# Replacements in an antibody Fv against an IclR-ED domain-containing protein

The target is an IclR-ED domain-containing protein from Actinomycetota.

Target sequence: MTNPQDLDGPMAAWWADMLARKTDESAWVGVLSGHNVEIVSHAWRPHDVDRVGNVSGAIPWHACALGHAIVANLNAAAQEALLAVPAHPLTGFTVTDPHALRQALAMTRDRGYAVEAQTAALGDAGLAAPVLGDSGRCVGAIGIVGATDRLLSVERQHILAHAVCATARALSPEPSEGRTTHLR

Starting Fv: VH: QVQLVQSGAEVKKPGASVKVSCKASGYTFTDSTINWVRQATGQGLEWMGWMIIDLDETGYAQKFQGRVTMTRNTSISTAYMELSSLRSEDTAVYYCARVVYRRGRGYSYFADVWGQGTTVTVSS VL: QSVLTQPPSVSAAPGQKVTISCSGSSSNIGKTDMYWYQQLPGTAPKLLIYSNNKRASGIPDRFSGSKSGTSATLGITGLQTGDEADYYCGTHPSNSPIDMVFGGGTKLTVL

The two are predicted to dock like this:
């Protein structure tokens, strides 16, 4: 019943804007389409204006925090199917080894959010959390992208991650009764 | 099992302030948004604002901007609404409500559980 | 800005069907989900319908909701004397989608 394309609507756009204002970092909403994350909503901060022209596109799941957040919350069979396809490097920091990606996905699931540094573009980092649908299945992710030294500083990362995770929960349906918060 | 229990009735004079509490139980308080809604005798429901608990963020209806403050204490699962500079037209029952997200064809943020209401009487 | 219009009252006999309308605009009902609340005398509102046409937990199937264009309708069949209450529609402004807007309410009398 849950439709991933609902994440391209005004509610997700509002939450992306709220997250961007709260964190002072550009916010992004994405869904998994094949092996790529499709960006379906975004909100800019003034210091990121130069990136506006590149918001609509597909990013390999392995090269962005949104992708890691989504894939870490898929079942094991789906994860292995995605890992079986060779991952291409985009930078010298892109993780492409299936064993290393599997470890990154496990850490992401344990932590509750994905962290990426420079895997899609040098100088950029990302923090992202999964958005769950009515069934408790992951239907997408919301996150922030900004300069590595801003996002991943010791003093800021946990504050930013908290805001990202709280926003992802606000976009995720409340369970009716007895629904687990995890999908394996 | 989900329950919102509000503080008791208040009688205030014009110009005073009132602070109503709303204690949540039966769910994870920080996963919710609490809204405040009031209702004067014989009148309809009037939305006052929302409080996103986990983010400590608020949004207020324009009518109450500058007079209302919504806060929370997550350690005791309690939300608060304070209304200042009270007037006789502020006499009403004040409700807190838990707002949940249900994904559907549109926007599905709605109040699924309400507190019992707190009567505030402002008499001159 | 966002105004939801309901008839001030409706009435019907026990066992009959009644509908309660809620009219809005393209800036609210036309773009956002509708919900309905029942308020029995002296009590807090209780959720009946969310997401336009989904019944809240424990609500009997004689309550139904629908939405078309900029209007929504609450339907109640098999009326009982216990259904005598005020009924409110609610939605969100499309430009402030977590703000709430309520209709003025409809008093249902069961004759």
């Amino acid at each position: 019943m849950t439709n991933p394309q609902d994440l391209d609507g005004p509610m997700a756009a509002w939450w992306a804007d709220m997250l961007a204002r709260k964190t002072d970092e550009s916010a992004w909403v994405g869904v998994l389409s094949g092996h790529n994350v499709e960006i379906v909503s975004h909100a800019w901060r003034p210091h990121d204006v130069d990136r506006v022209g590149n918001v609509s596109g597909a990013i390999p799941w392995h090269a962005c925090a949104l992708g890691h957040a989504i894939v870490a919350n898929l079942n094991a069979a789906a994860q292995e199917a995605l890992l079986a396809v060779p991952a291409h490097p985009l930078t010298g920091f892109t993780v492409t080894d299936p064993h290393a990606l599997r470890q990154a996905l496990a850490m992401t699931r344990d932590r509750g959010y994905a962290v990426e540094a420079q895997t899609a573009a040098l100088g950029d980092a990302g923090l992202a959390a999964p958005v769950l649908g009515d069934s408790g299945r992951c239907v997408g992710a919301i996150g922030i992208v900004g300069a590595t030294d801003r996002l991943l500083s010791v003093e800021r990362q946990h504050i930013l991650a908290h805001a990202v995770c709280a926003t992802a929960r606000a976009l995720s349906p409340e369970p009716s009764e007895g629904r687990t918060t995890h999908l394996r | 099992q989900v329950q919102l229990v509000q503080s008791g009735a208040e009688v205030k004079k014009p110009g005073a302030s009132v602070k109503v509490s709303c204690k949540a139980s039966g769910y994870t308080f920080t996963d919710s948004t609490i809204n405040w809604v009031r209702q004067a005798t014989g009148q309809g429901l009037e939305w006052m604002g929302w409080m996103i608990i986990d983010l400590d963020e608020t949004g207020y209806a324009q009518k109450f901007q500058g007079r209302v403050t919504m806060t929370r204490n997550t350690s005791i699962s309690t939300a608060y609404m304070e209304l200042s500079s009270l007037r006789s037209e502020d006499t009403a029952v004040y409700y807190c409500a838990r707002v949940v997200y249900r994904r559907g064809r549109g926007y599905s943020y709605f109040a699924d559980v309400w507190g019992q209401g707190t009567t505030v009487t402002v008499s001159s | 800005q966002s105004v939801l219009t309901q008839p001030p009252s409706v009435s019907a006999a026990p066992g009959q069907k009644v509908t309660i309308s809620c009219s809005g605009s393209s800036s609210n009902i036309g773009k956002t989900d509708m919900y309905w609340y029942q308020q029995l005398p002296g009590t807090a509102p209780k959720l009946l319908i969310y997401s336009n046409n989904k019944r809240a937990s424990g609500i009997p199937d004689r309550f139904s909701g629908s939405k078309s264009g900029t209007s929504a309708t609450l339907g109640i069949t098999g009326l009982q004397t216990g259904d005598e209450a005020d009924y409110y529609c609610g939605t969100h402004p499309s430009n402030s989608p977590i703000d709430m807007v309520f209709g003025g309410g409809t008093k249902l009398t069961v004759l």

All structures and binding changes described here are computational predictions, not laboratory measurements.

## Heavy Y101K

In terms of predicted binding, heavy Y101K (numbered sequentially along each chain) makes the Fv superior to the starting template. In CDR-H3, Tyr101 lies against target Met11, Leu171 and Pro173. Lys101 keeps the Leu171 contact and a backbone hydrogen bond with target Glu174, and adds a hydrogen bond to the Leu171 backbone. Heavy Arg103 also reaches target Asp134. A flexible donor may suit this loop's exposed backbone better than a ring does. This mutant becomes the template.

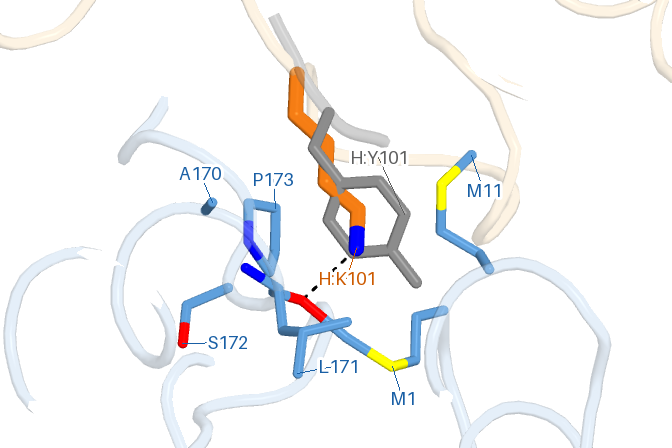
Heavy Y101K, with the old side chain in gray, the new one in orange, and target residues including Met11, Leu171 and Pro173 in blue. Throughout, dashed lines are the polar contacts of just the one model drawn; only those that persist from model to model count as bonds in the text.

## Heavy G106R

With heavy G106R applied, predicted binding is reduced. Gly106 in CDR-H3 only grazes target Asp6, and arginine merely brushes Asp6 and Pro4. The pose shifts, separating heavy Ile52 from target Trp14 and breaking the backbone bond between heavy Lys101 and target Glu174. The larger residue apparently offers too little in return, and the template is kept.

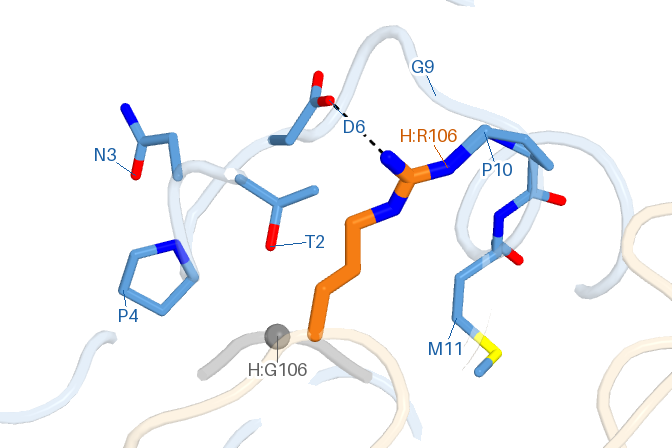
Heavy G106R with target residues including Pro4 and Asp6.

## Heavy D31H

The heavy D31H mutant is predicted to bind better than the template. Asp31 in CDR-H1 pairs with target Arg169 in the starting Fv but has no stable partner in the current template. His31 both rests against Arg169 and hydrogen-bonds to it, plausibly because imidazole combines a flat face with an acceptor nitrogen. The replacement is carried forward.

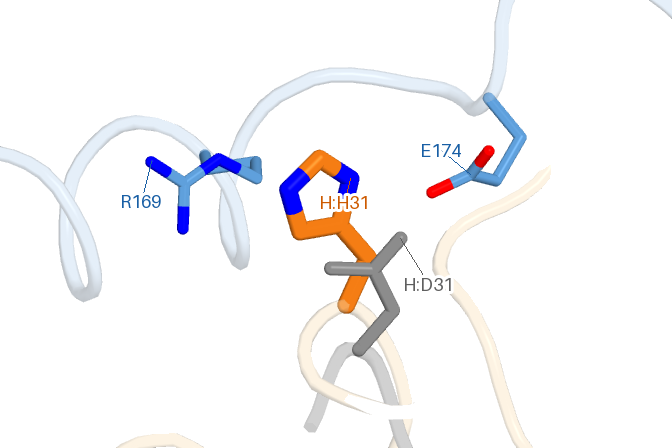
Heavy D31H with target Arg169 and Glu174.

## Heavy D54T

The computed effect of heavy D54T on binding is unfavorable. At this CDR-H2 position, threonine preserves the hydrogen bond to target His162 and the packing against Ala166, but it cannot reproduce aspartate's salt bridge with target Arg169. Heavy Tyr109 also loses its packing against target Trp15. The missing charge is the likeliest cause, and Asp54 stays.

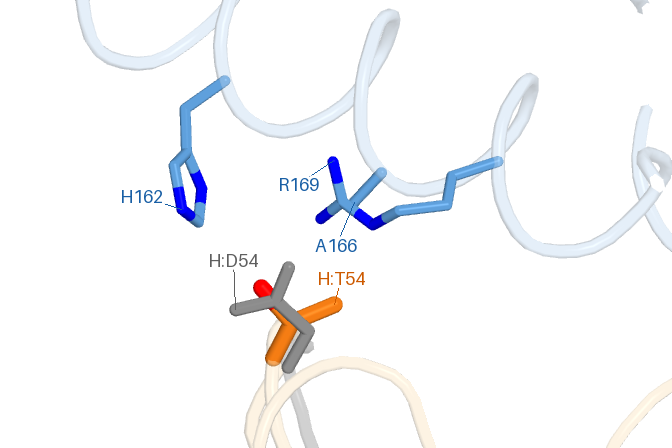
Heavy D54T with target His162, Ala166 and Arg169.

## Heavy H31G/K101Y/R105G

For binding the target, heavy H31G/K101Y/R105G is predicted to be inferior to the template. Gly31 gives up target Arg169, and Gly105 loses a faint contact with target Asp6. Tyr101 retains target Leu171 and Glu174 and adds Pro173. As the pose moves, heavy Arg102 meets target Glu174, but heavy Tyr109 loses its hydrogen bonds to target Trp15 and Ala170. Undoing Y101K probably contributes, though the three effects cannot be separated. None of the replacements is kept.

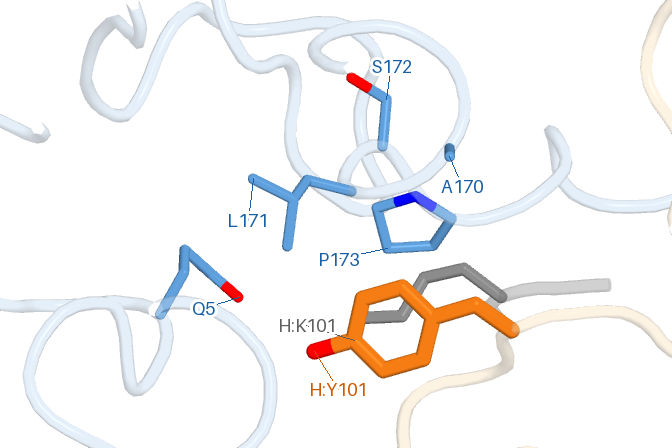
Heavy K101Y with target residues including Leu171 and Pro173.

## Light I98W

With light I98W applied, modelled binding is greatly reduced. Ile98 in CDR-L3 fits against target Met11, Trp14 and Trp15, whereas Trp98 contacts only the two tryptophans. Heavy Tyr109 loses its hold on target Trp15 and Ala170, and new hydrogen bonds from heavy Lys101 to the target backbone at Ala170 and Leu171 do not compensate. The indole probably crowds this hydrophobic patch. Ile98 is retained.

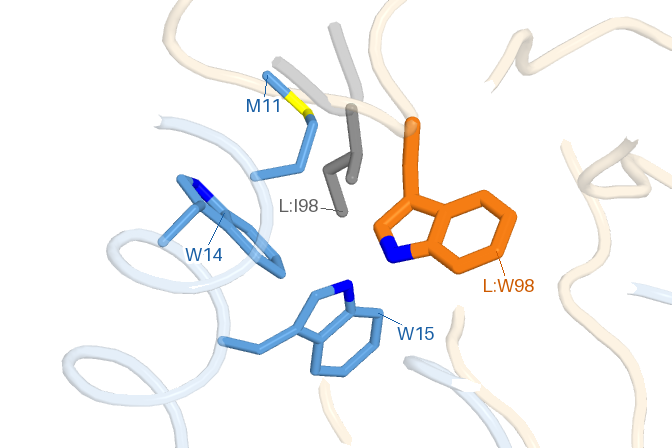
Light I98W with target Met11, Trp14 and Trp15.

## Heavy Y109L

Against the target, the heavy Y109L mutant is predicted to perform on par with the template. Tyr109 in CDR-H3 touches target Met11 and Trp15 and hydrogen-bonds to Trp15 and the Ala170 backbone. Leucine keeps only Met11, and in the shifted pose light Ile98 loses that same target residue. The contacts do not explain why these losses are tolerated. The template is unchanged.

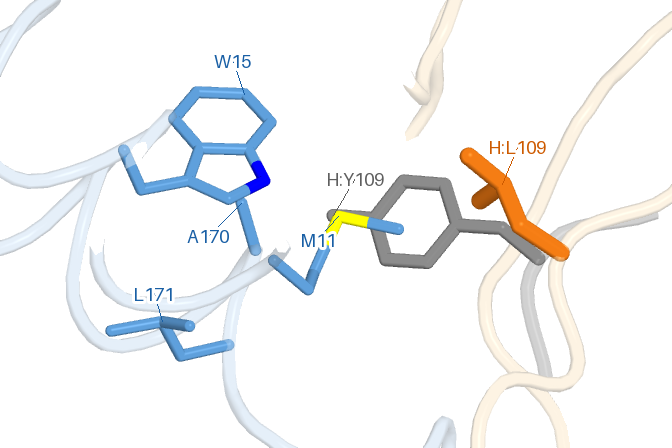
Heavy Y109L with target Met11, Trp15, Ala170 and Leu171.

## Heavy Y107L

The predicted effect of heavy Y107L on binding is about neutral. Tyr107 in CDR-H3 covers target Pro10 and Met11. Leucine keeps Met11 and exchanges Pro10 for target Leu171 and Pro173, while heavy Arg102 gains contact with target Glu174. One set of hydrophobic contacts seems to substitute for another. The template keeps Tyr107.

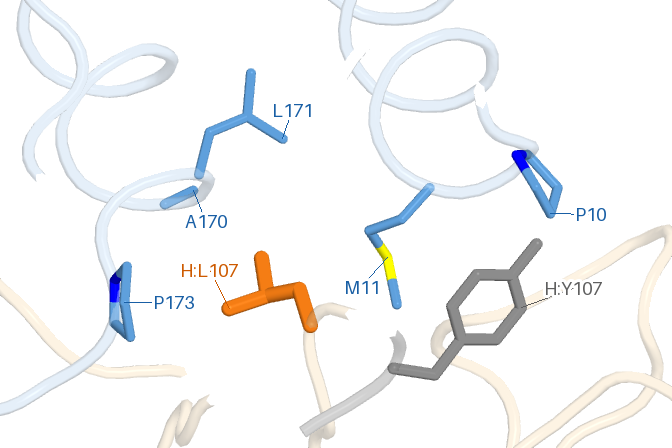
Heavy Y107L with target residues including Pro10, Met11, Leu171 and Pro173.

## Heavy H31K

In terms of computed binding, heavy H31K makes the Fv inferior to the template. Lys31 still lies against target Arg169 but lacks histidine's hydrogen bond. A protonated amine cannot accept such a bond, and placing it near another positive charge may add repulsion. His31 stays.

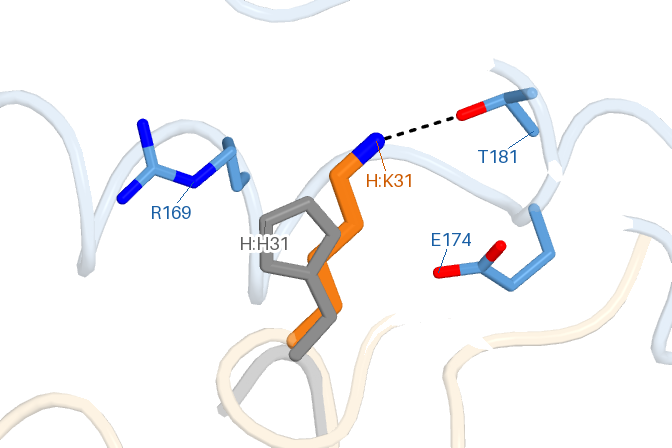
Heavy H31K with target Arg169, Glu174 and Thr181.

## Heavy G104R/G106R/Y107L

With heavy G104R/G106R/Y107L applied, predicted binding is enhanced, and the pose shifts. Arg104 loses glycine's backbone bond to target Asp134 and finds no lasting partner. Arg106 leans on target Asp6, whose hydrogen bond passes from the backbone of heavy Gly106 to that of Leu107. The leucine side chain meets target Leu171 and Pro173, where tyrosine covered Pro10 and Met11.

Heavy Arg103 leaves target Asp134 to form a salt bridge with Asp6 and a hydrogen bond to the Leu171 backbone, although heavy Ile52 loses target Trp14. On earlier templates, G106R alone is unfavorable and Y107L neutral, so the gain may be cooperative, but G104R is not examined alone. All three enter the template.

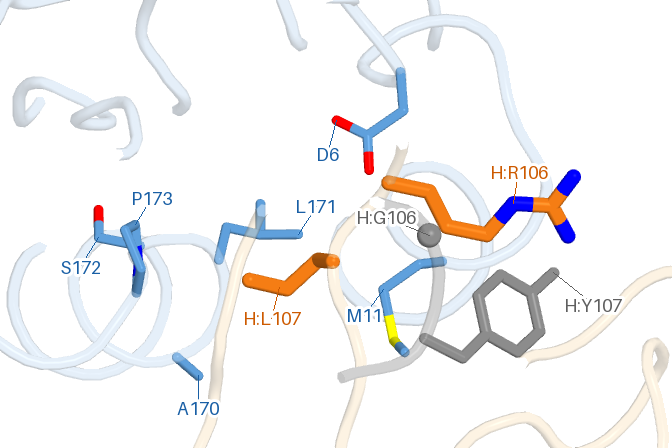
Heavy Y107L and G106R, with the old binder laid onto the new pose, near target Asp6, Met11, Leu171 and Pro173.

## Heavy H31N/D54A/K101F

The heavy H31N/D54A/K101F mutant is predicted to bind far worse than the template. Asn31 keeps contact with target Arg169 and adds a hydrogen bond. Ala54 loses target Arg169 and Ala166, holding His162 only through its own backbone. Phe101 spreads along target residues 170–173 but forfeits lysine's salt bridge and hydrogen bonds with Glu174. In the altered pose, heavy Val100 also leaves target Glu174, while heavy Ile52 regains target Trp14. Losing two salt bridges probably outweighs the added packing, and the mutant is set aside.

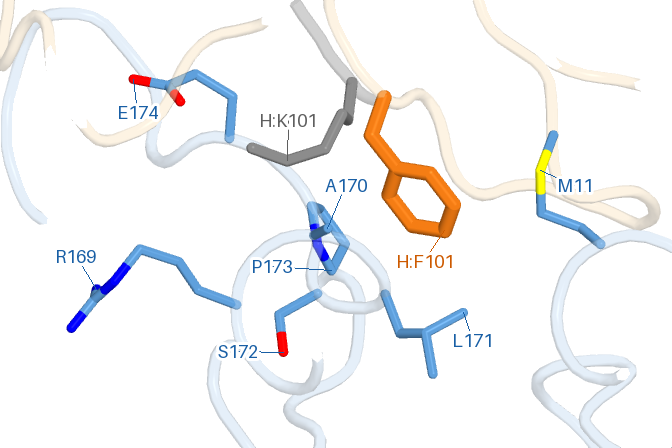
Heavy K101F with target Met11 and Arg169 through Glu174.

## Heavy Y27Q/D56K/R103E

The modelled effect of heavy Y27Q/D56K/R103E on binding is strongly unfavorable. Gln27 loses only a marginal contact with target His182, and heavy position 56 skims target Lys22 with either side chain. Glu103, however, loses arginine's bonds to target Asp6 and Leu171 and most of its contact with Pro173. The pose moves, also breaking the salt bridge from heavy Lys101 to target Glu174. Charge reversal near target Asp6 and Asp134 is a plausible cause, though it is not isolated. The template stands.

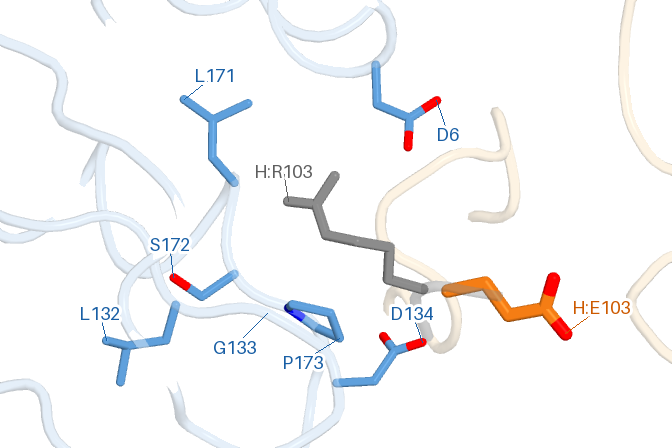
Heavy R103E with target residues including Asp6, Asp134, Leu171 and Pro173.

## Heavy R102Y

In predicted binding, heavy R102Y leaves the Fv on par with the template. Arg102 brushes target Pro173 and Glu177, and tyrosine brushes only Pro173, suggesting a peripheral role. New contacts from light Tyr50 to target Leu183 and from light Ser57 to target His182 bring no evident benefit. Arg102 stays.

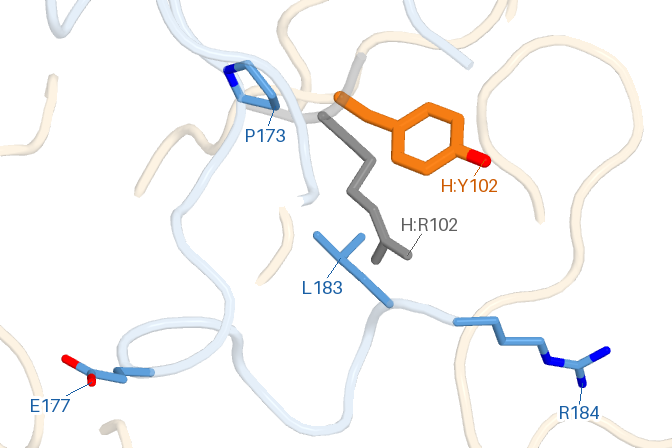
Heavy R102Y with target Pro173, Glu177, Leu183 and Arg184.

## Heavy R98K

With heavy R98K applied, binding is expected to be maintained. At the base of CDR-H3, a glancing contact with target His182 gives way to an equally slight one with Glu174. The charge is conserved, and neither side chain appears to contribute much directly. The replacement is not adopted.

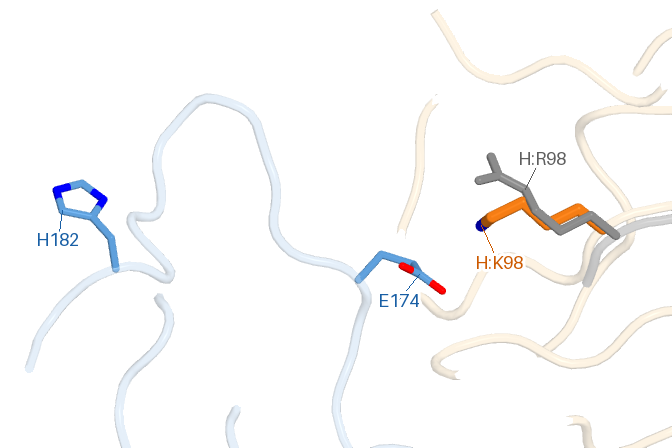
Heavy R98K with target Glu174 and His182.

## Heavy L107V

Against the target, the heavy L107V mutant is predicted to perform worse than the template. Valine keeps target Leu171 and picks up Met11, but loses Pro173 and the backbone bond to Asp6. The pose changes, and heavy Arg103 lets go of target Asp6, Leu171 and Pro173. The shorter, β-branched side chain may seat the loop less well. Leu107 is kept.

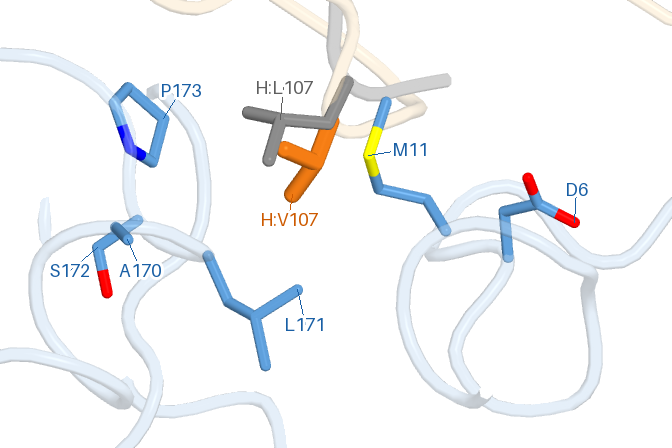
Heavy L107V with target residues including Asp6, Met11, Leu171 and Pro173.

## Heavy D54A/K101F with light S94Y

The computed effect of heavy D54A/K101F with light S94Y on binding is strongly unfavorable. Light Tyr94 settles against target Pro10, which serine hardly reaches. Heavy Phe101 contacts target Met11 and Leu171 and keeps a backbone bond with Glu174. Yet the salt bridges from heavy positions 54 and 101 are again absent, and heavy Leu107 loses target Asp6 and Leu171. Both mutants containing D54A/K101F fare much worse, which implicates that pair and leaves the effect of S94Y unknown. The template is unchanged.

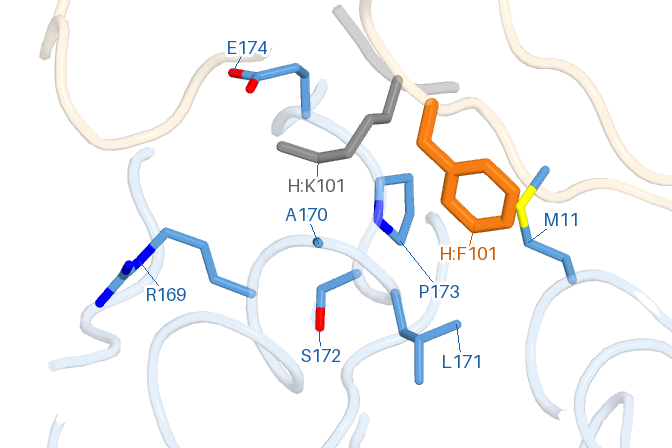
Heavy K101F with target residues including Met11, Leu171 and Glu174.

## Heavy L107E

In terms of predicted binding, heavy L107E makes the Fv far inferior to the template. Glutamate abandons leucine's contacts with target Asp6, Leu171 and Pro173 and only grazes Pro10 and Met11. The shifted pose gains hydrogen bonds elsewhere but loses the salt bridges from heavy Lys101 to target Glu174 and from heavy Arg103 to target Asp6. A carboxylate probably suits neither the nonpolar surface nor its acidic surroundings. Leu107 stays.

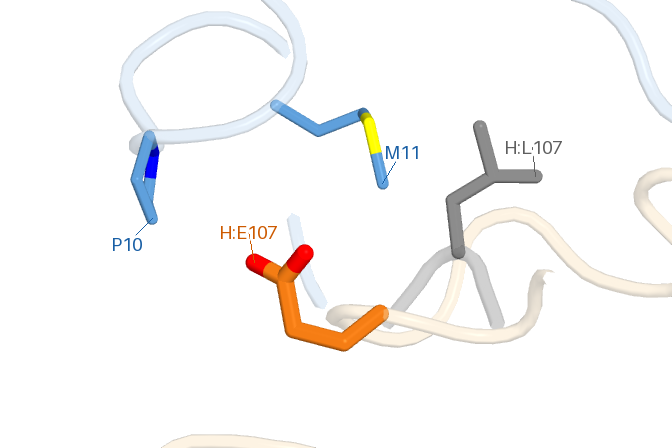
Heavy L107E, with the old binder laid onto the new pose, near target Pro10 and Met11.

## Heavy D31H/Y101K/G104R/G106R/Y107L and the target's preferences

The best design carries heavy D31H/Y101K/G104R/G106R/Y107L. It is predicted to bind far better than the starting Fv, and its interface is modelled with confidence.

Final Fv: VH: QVQLVQSGAEVKKPGASVKVSCKASGYTFTHSTINWVRQATGQGLEWMGWMIIDLDETGYAQKFQGRVTMTRNTSISTAYMELSSLRSEDTAVYYCARVVKRRRRRLSYFADVWGQGTTVTVSS VL: QSVLTQPPSVSAAPGQKVTISCSGSSSNIGKTDMYWYQQLPGTAPKLLIYSNNKRASGIPDRFSGSKSGTSATLGITGLQTGDEADYYCGTHPSNSPIDMVFGGGTKLTVL

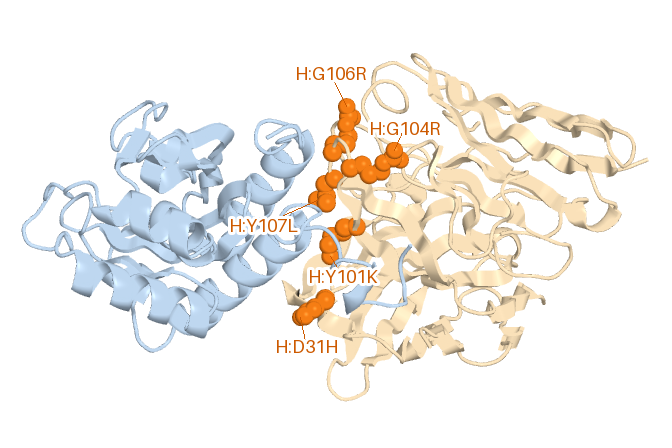
The whole final complex, with the target in pale blue, the binder in pale orange and side chains that differ from the start as orange spheres.

The predictions favor hydrophobic packing flanked by matched charges. Light Pro97 and Ile98, with heavy Trp50, Ile52 and Tyr109, cover the target's Met11, Trp14 and Trp15 patch. Heavy Leu55 rests on target Ala163 and Ala166, and heavy Glu57 pairs with target Lys22. Of these binder positions, only two are varied: light 98 prefers isoleucine to tryptophan, and heavy 109 tolerates leucine.

Target Arg169 is best served by an acid at heavy 54 and histidine at heavy 31. In CDR-H3, the predictions favor Lys101 for target Glu174, Arg103 for target Asp6, and Leu107, accompanied by Arg104 and Arg106, for target Leu171 and Pro173. Heavy 98 and 102 accept the replacements tried.

The models argue against extra bulk at light 98, lysine at heavy 31, loss of the charge at heavy 54, G106R on its own, valine or glutamate at heavy 107, and probably an acid at heavy 103.